Scientist: A tyrosine on a strand of this profilin, from Pseudomonas, meets both a strand and a helix of our 64-residue minibinder.

The target sequence is: MNTWQSYVDLNLVGAGLEHAAILGYDGQVWACSAGFAPSLEEITVLHSLFDLPLSALRYGFILDRRKYFTLYVNAHGLLGRRGSRGCVCIKTPEELVIGVYNEELHGSKALKIVETFTDYLRILSF

The starting binder is: RSKIFELKDKNGNPFYLSVPSDISEDDLSTVIDIAAEKITADSGSSRSAARKLLKVIKLIRENL

The two are predicted to dock like this:
């Protein structure tokens, strides 16, 4: 298991997320939990939405063939909902970190898990 | 039919919330908790942050 897969397994899924993924700058999958498979096309569109927050809010986003309706977005992060499931996406200068949560975890806690992890990555890079 | 809120976080950076008219209790709670976290900063005025948060909560509830 590589270091990125340990982060997914322990810091993200182990913290309560149903699924998680860490993707590189060009959409390469560095690590991903089993059964979660966002496509390159979905990731490319998602990346564009960080620069287009009103489009993110209006159209939502698709990951792993599921459409989420965006409830929150800023330049670096977004959170969307679909039924009892939600999805948090946070970009850093070199990574995109995605977490899927279910009804066992509140959306504000899911956002905090991913933000805390990406903040940790930023500290390691400096 | 969604109401969009453009807000500033504790650092002055914009963030956006969408509140559908049929929003569930869980999703409304998520939106409110996120707004509270982003707005209630260790700023120079905690009274100003609290007033801003209460105004946002009032506006969100008025659109339900």
């Amino acid at each position: 298991m590589n270091t990125w897969q340990s982060y997914v397994d322990l810091n993200l899924v182990g913290a309560g997320l149903e699924h998680a993924a860490i993707l590189g700058y060009d959409g390469q999958v560095w690590a991903c939990s089993a059964g979660f498979a966002p496509s390159l096309e979905e990731i490319t569109v998602l990346h564009s939405l960080f620069d287009l927050p009103l489009s993110a809010l209006r159209y939502g986003f698709i990951l792993d063939r599921r459409k989420y309706f965006t409830l929150y977005v800023n330049a670096h992060g977004l959170l969307g909902r679909r039924g009892s499931r939600g999805c948090v996406c946070i970009k850093t200068p070199e990574e995109l970190v995605i977490g899927v949560y279910n009804e066992e975890l509140h959306g504000s806690k899911a956002l905090k898990i991913v933000e805390t992890f990406t903040d940790y990555l930023r500290i390691l890079s400096f | 039919r969604s109401k969009i809120f453009e807000l500033k976080d504790k650092n002055g950076n914009p963030f956006y919330l969408s509140v559908p008219s049929d929003i569930s209790e869980d999703d409304l709670s998520t939106v409110i908790d996120i707004a509270a976290e982003k707005i209630t900063a260790d700023s120079g005025s905690s009274r100003s942050a609290a007033r801003k948060l209460l105004k946002v909560i009032k506006l969100i509830r008025e659109n339900l």

How do they fit together?

Colleague: All the structures and binding outcomes we discuss are computed, and none is measured. That tyrosine is the target's Tyr72, surrounded by binder Phe15, Leu17, Ile34 and Lys38. The binder's second strand pairs with the target's strand through backbone hydrogen bonds, from Tyr16 to target Val73 and from Ser18 to target Leu71. Its first helix covers target Leu71, Leu79 and Leu111, with salt bridges to target Arg81 and Glu115.

Scientist: The first round edits the binder with Leu17Ile, Pro20Tyr and Asp27Leu. What happens?

Colleague: Leu17 rests on target Tyr72, Pro20 grazes target Leu71, and Asp27 touches Leu71 while pairing with target Arg81. The modelled interface deteriorates sharply. Ile17 keeps its contact and Tyr20 meets Leu71, but Leu27 merely leans on Arg81. Losing that salt bridge may contribute.

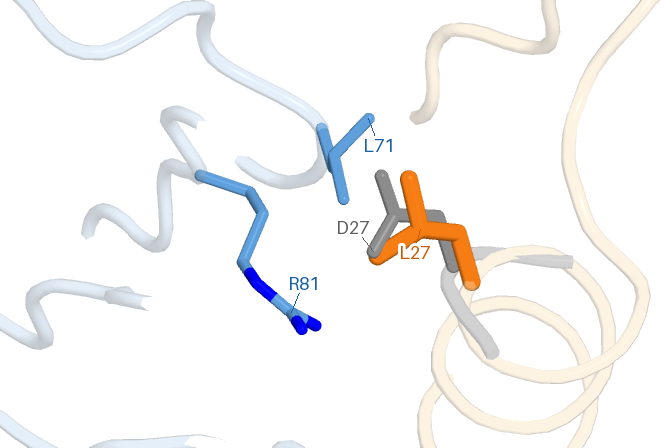
Asp27Leu beside target Leu71 and Arg81, with the old side chain gray, the new one orange and target residues blue. These views use one predicted model apiece and draw its polar contacts as dashes; the discussion ignores those that don't recur across predictions.

Scientist: What about Asp33Ala, Glu37Met and Lys38Glu, along the first helix?

Colleague: Asp33 touches target His106, Glu37 brushes target Lys112, and Lys38 pairs with target Glu115. Here the modelled interface deteriorates. Ala33 makes little contact and Met37 reaches target Ser108. Glu38 hydrogen-bonds to Tyr72 but sits near Glu115, where the like charges probably repel.

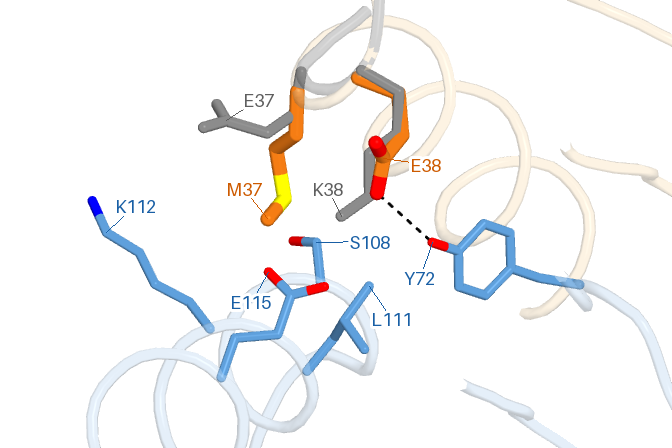
Lys38Glu and Glu37Met with target Tyr72, Ser108, Lys112 and Glu115.

Scientist: And Pro14His, Asp27Trp and Thr30Tyr?

Colleague: Pro14 skims target Asn74, Asp27 pairs with Arg81, and Thr30 sits against target Leu79 and Gly107. The modelled interface deteriorates badly, and the binder has no reliable placement. Two bulky rings on one helix face may not fit.

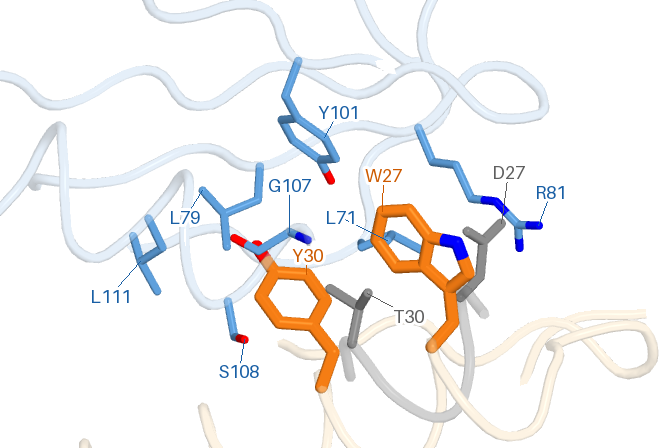
Thr30Tyr and Asp27Trp with target Leu71, Leu79, Arg81 and Gly107.

Scientist: How do Asp26Glu, Glu37Met and Arg47Glu fare?

Colleague: Asp26 hardly reaches target Arg81 and His106, Glu37 brushes Lys112, and Arg47, on the second helix, has no lasting contact. The modelled interface is essentially unchanged. The longer Glu26 forms a salt bridge with Arg81, and Met37 lies against Ser108 and Lys112. These contacts don't explain the lack of gain.

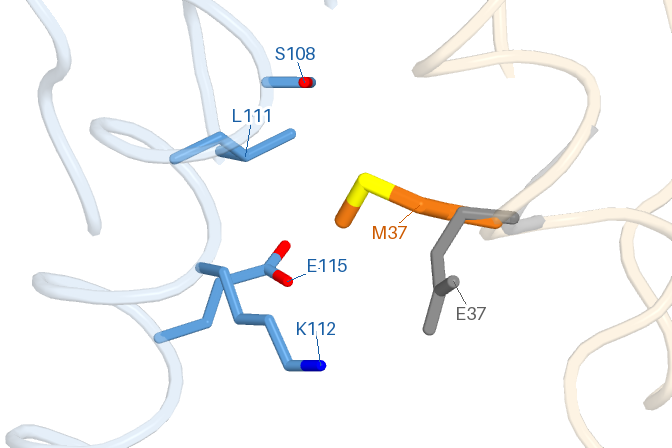
Glu37Met with target Ser108, Leu111 and Lys112.

Scientist: What follows from Tyr16Phe, Leu17Val and Asp27Tyr?

Colleague: Tyr16 covers target Pro53, Leu54, Leu57 and Val73, while Leu17 meets Tyr72 and Asp27 pairs with Arg81. The modelled interface deteriorates greatly. Phe16 loses Pro53, Val17 keeps Tyr72, and Tyr27 trades the salt bridge for a hydrogen bond to the backbone of target Gly83. As in the first round, binder Thr30 loses Leu79, so a larger residue 27 may displace the helix.

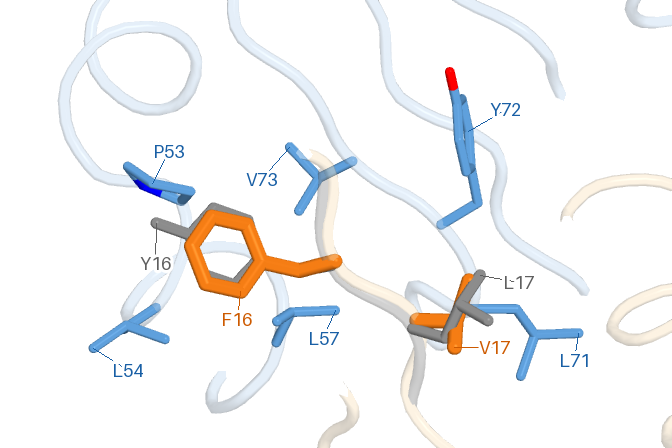
Tyr16Phe and Leu17Val with target Pro53, Leu54, Leu57 and Tyr72.

Scientist: Suppose the edits are Ser18Val, Asp27Gln and Lys38His?

Colleague: Ser18 bonds to the target backbone, and Asp27 and Lys38 supply the salt bridges. The modelled interface deteriorates severely, leaving no trustworthy arrangement to inspect. Removing those charges together is a plausible cause.

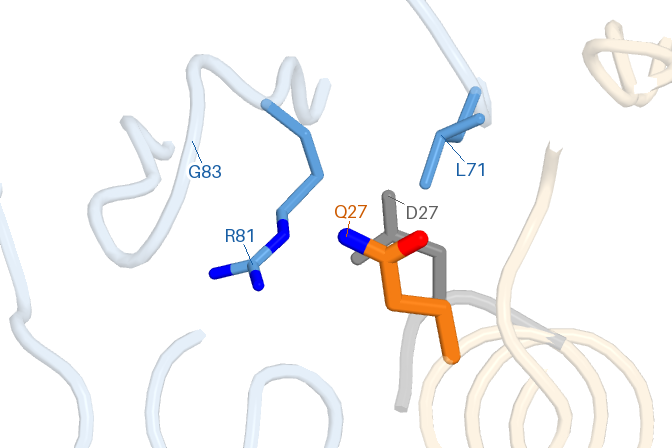
Asp27Gln, overlaid on the earlier design's pose, with target Leu71, Arg81 and Gly83.

Scientist: What do Asp26Glu, Asp27Asn and Thr30Ile do?

Colleague: Asp26 grazes target Arg81, Asp27 pairs with it, and Thr30 meets Leu79 and Gly107. The modelled interface improves, and this replaces the starting design as the current lead. Glu26 takes over the salt bridge while Asn27 hydrogen-bonds to Arg81. Ile30 keeps threonine's contacts and adds target Leu71, Arg81 and His106. The combination probably covers more nonpolar surface while keeping the arginine satisfied.

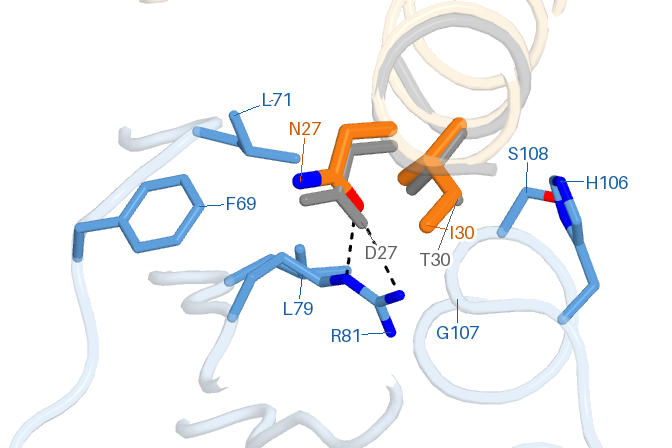
Thr30Ile and Asp27Asn with target Leu71, Leu79, Arg81 and His106.

Scientist: From that lead, what about Val31Leu, Glu37Tyr and Lys38Tyr?

Colleague: Val31 touches target Leu71, Glu37 now pairs with target Lys112, and Lys38 with Glu115. The modelled interface deteriorates steeply. Leu31 keeps its contact, and both tyrosines hydrogen-bond to Glu115. Neutral rings may be poor substitutes for the lost charge pairs.

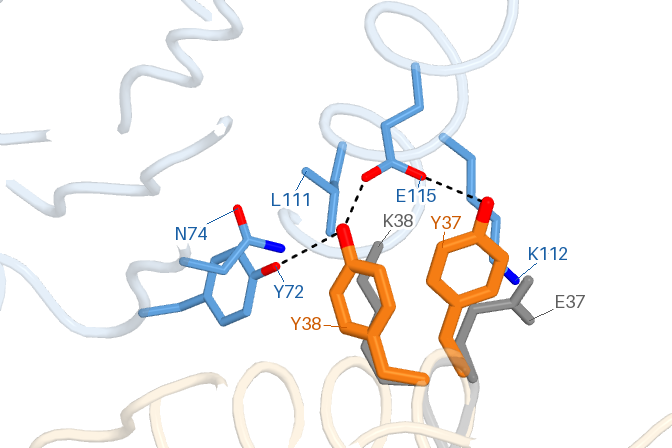
Lys38Tyr and Glu37Tyr with target Tyr72, Lys112 and Glu115.

Scientist: And a round of Lys10Ala, Asn27Asp and Ile30Thr?

Colleague: Lys10, in a loop, has no regular target partner; Asn27 bonds to Arg81, and Ile30 spreads over the patch around target Leu79. The modelled interface holds about level, and the current lead stays. Asp27 regains its salt bridge, while Thr30 covers less. This hints that the retained Glu26 matters, although the earlier round combining it with Glu37Met and Arg47Glu shows no gain.

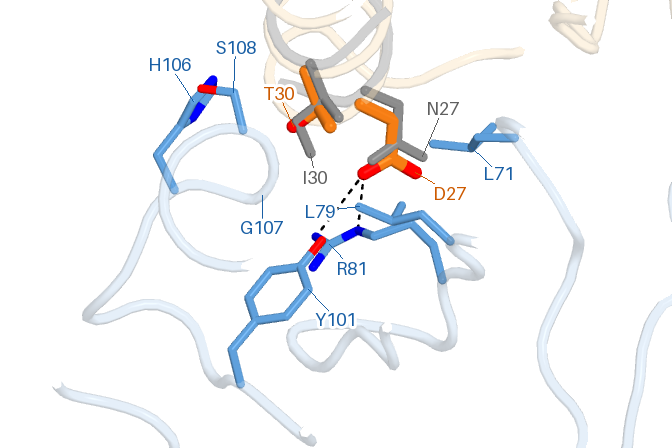
Ile30Thr and Asn27Asp with target Leu71, Leu79, Arg81 and Gly107.

Scientist: What comes of Tyr16Arg, Glu26Lys and Ile34Phe?

Colleague: Tyr16 lies on target Pro53, Leu57 and Val73, Glu26 pairs with Arg81, and Ile34 nestles against Tyr72 and Leu111. The modelled interface deteriorates drastically, with no dependable docking. Positive charges facing a nonpolar patch and an arginine could be responsible, as could the larger ring.

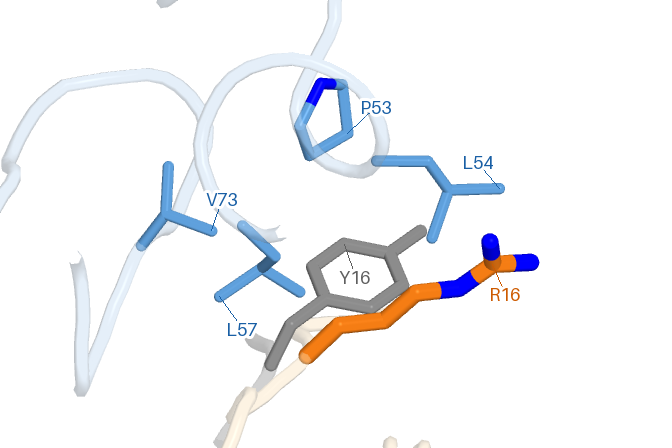
Tyr16Arg, overlaid on the earlier design's pose, with target Pro53, Leu54, Leu57 and Val73.

Scientist: How about Asn27Asp, Glu37Asp and Lys38Leu?

Colleague: The old residues engage target Arg81, Lys112 and Glu115, respectively. There is a large deterioration in the modelled interface. Both aspartates form salt bridges, but Leu38 loses Glu115 and scarcely reaches Tyr72. That makes losing the lysine the likeliest cause, though it isn't isolated.

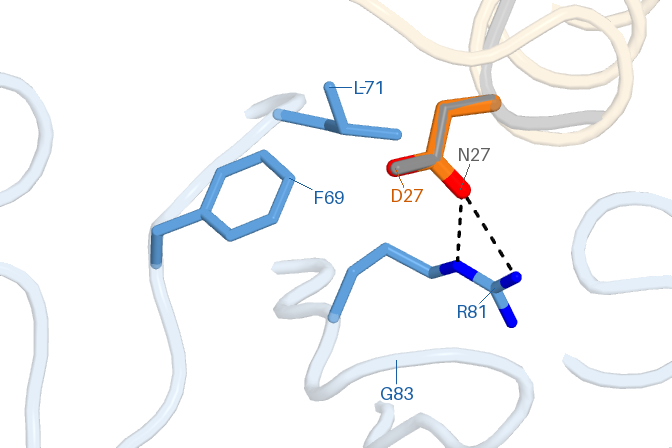
Asn27Asp with target Phe69, Leu71 and Arg81.

Scientist: Next come Asn27Met, Asp33Tyr and Ile34Val. What is predicted?

Colleague: Asn27 hydrogen-bonds to target Arg81 and Asp33 to target Ser108, while Ile34 meets Tyr72 and Leu111. The modelled interface deteriorates heavily, and the binder's position becomes uncertain. Losing polar partners while trimming a nonpolar contact may be too much.

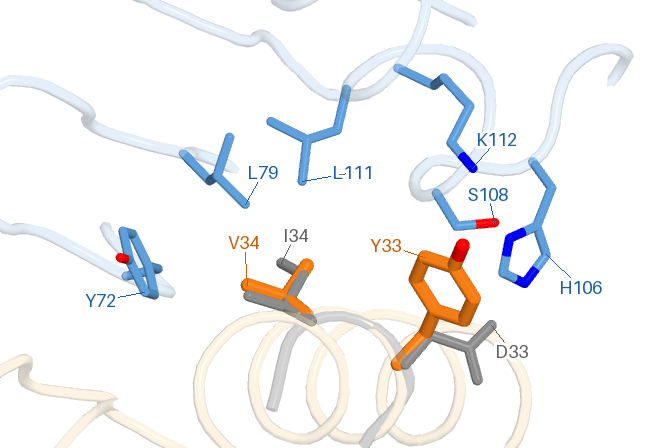
Ile34Val and Asp33Tyr with target Tyr72, His106, Ser108 and Leu111.

Scientist: What of Leu17Met, Ser18Phe and Ile34Trp?

Colleague: Leu17 and Ile34 both touch target Tyr72, and Ser18 pairs with the backbone of Leu71. The modelled interface deteriorates sharply. No convincing complex emerges, so crowding by the new rings is only a guess.

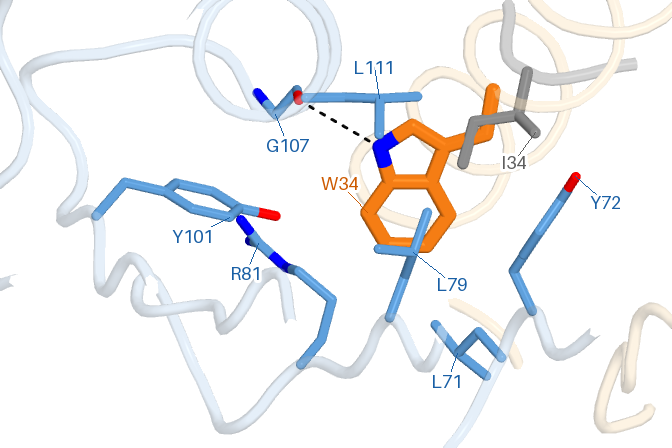
Ile34Trp with target Tyr72, Leu79 and Leu111.

Scientist: And Phe15Ala, Leu17Lys and Ile34Val?

Colleague: All the old side chains gather around target Tyr72. With these edits the modelled interface deteriorates greatly, and the binder finds no settled position. Shrinking two of them and charging the third probably dismantles the ring's nonpolar surroundings.

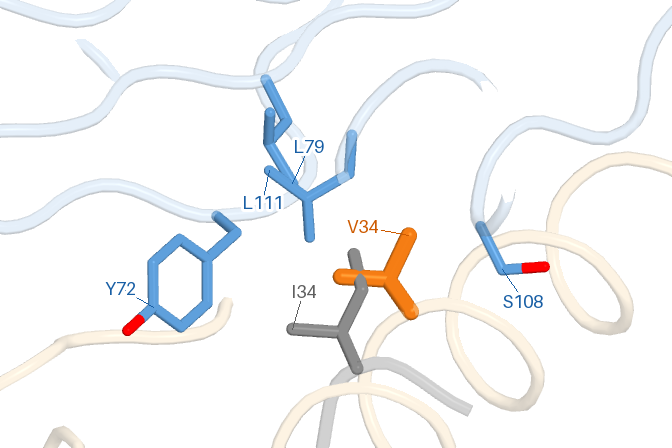
Ile34Val with target Tyr72, Leu79, Ser108 and Leu111.

Scientist: Where do Ile30Thr, Ile34Val and Glu37Gly take us?

Colleague: The isoleucines cover target Leu71, Tyr72, Leu79 and Leu111, and Glu37 pairs with Lys112. The modelled interface deteriorates severely, and the new contacts can't be read with confidence. Smaller side chains likely cover less, and glycine may loosen the helix.

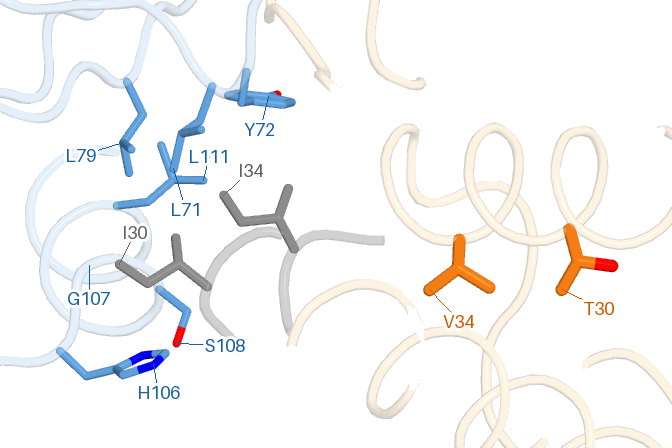
Ile30Thr and Ile34Val, overlaid on the earlier design's pose, with target Leu71, Tyr72, Leu79 and Leu111.

Scientist: What happens with Glu37Met, Ala49Gln and Leu54Ala?

Colleague: Glu37 pairs with target Lys112, while the binder's own Ala49 and Leu54, on its second helix, make no sustained target contact. The modelled interface improves, so all three edits enter the current lead. Met37 lies along target Ser108, Leu111 and Lys112, and binder Tyr16 regains target Leu54; Gln49 and Ala54 stay off the interface. Methionine may extend the nonpolar contact, but it can't take sole credit. The earlier rounds containing it, where it misses Leu111, bring no improvement.

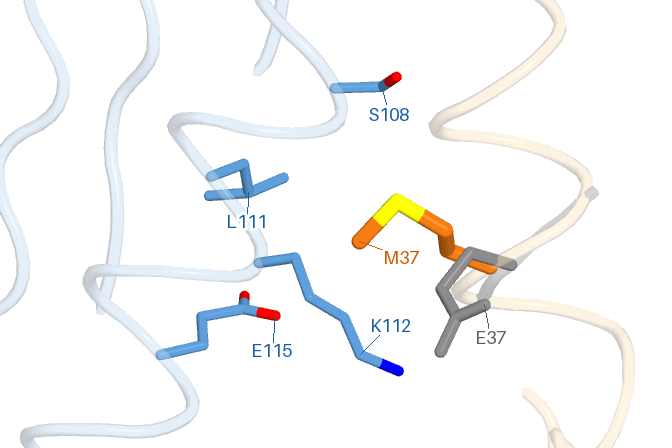
Glu37Met with target Ser108, Leu111, Lys112 and Glu115.

Scientist: On this lead, how do Ser18Ala, Glu25Pro and Ile30Thr fare?

Colleague: Ser18 bonds to target Leu71, Glu25 has no stable target partner, and Ile30 covers the patch around Leu79. The modelled interface deteriorates. Ala18 preserves the backbone bond and Pro25 stays clear, but Thr30 touches only Gly107, and binder Asp33 loses Ser108. Reduced packing may explain it, though threonine is tolerated earlier alongside Asp27, and proline could also disturb the helix.

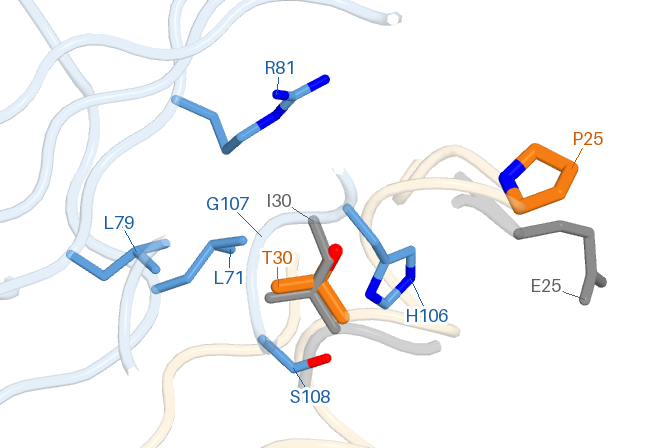
Ile30Thr and Glu25Pro with target Leu79, Gly107 and Ser108.

Scientist: What about Leu17Ile, Glu26Asp and Ile34Leu?

Colleague: Leu17 and Ile34 flank target Tyr72, and Glu26 pairs with Arg81. The modelled interface deteriorates steeply, despite such conservative swaps. Ile17 only skims Tyr72, and the shorter Asp26 loses the salt bridge, although Leu34 adds target Leu79 and Ser108. Reach and branching seem to matter as well as chemical class.

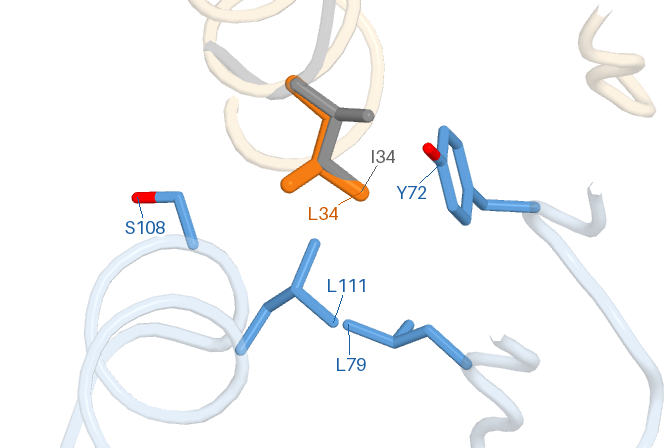
Ile34Leu with target Tyr72, Leu79, Ser108 and Leu111.

Scientist: Which design comes out best overall?

Colleague: The current lead, carrying Asp26Glu, Asp27Asn, Thr30Ile, Glu37Met, Ala49Gln and Leu54Ala. Its modelled interface improves on the start and is confidently predicted.

Its sequence is: RSKIFELKDKNGNPFYLSVPSDISEENLSIVIDIAAMKITADSGSSRSQARKLAKVIKLIRENL

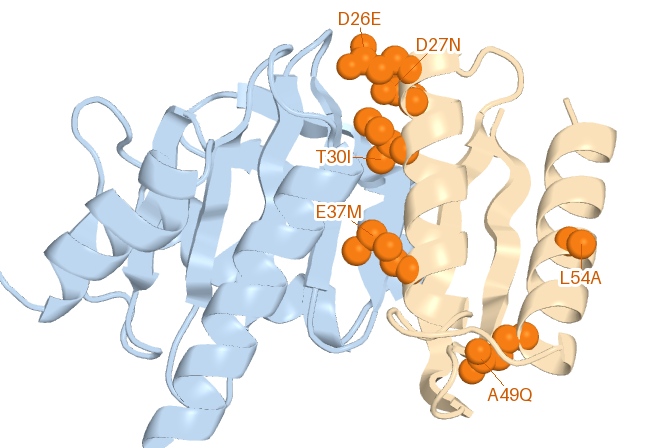
The whole final complex, with the target pale blue, the binder pale orange and side chains that differ from the start as orange spheres.

Scientist: So what does this target want from a binder?

Colleague: The predictions favor a strand paired through the backbones of binder positions 16 and 18, with Tyr16 covering the patch around target Leu57. They favor nonpolar Phe15, Leu17 and Ile34 around target Tyr72, with Lys38 touching that ring and pairing with target Glu115.

Along the binder helix, target Arg81 suits an acid long enough to reach it, Glu26, with Asn or Asp at 27. Ile30 and Met37 broaden the nonpolar contact, though their benefit seems to depend on accompanying edits. At the edges, binder Ser29, Asp33 and Asp42 offer polar partners to target His106, Ser108 and Lys112.

The predictions disfavor combinations that put larger neutral residues at binder position 27, replace Lys38, or reshape Leu17 or Ile34. Since every round changes several residues, each of these preferences is an inference from combinations.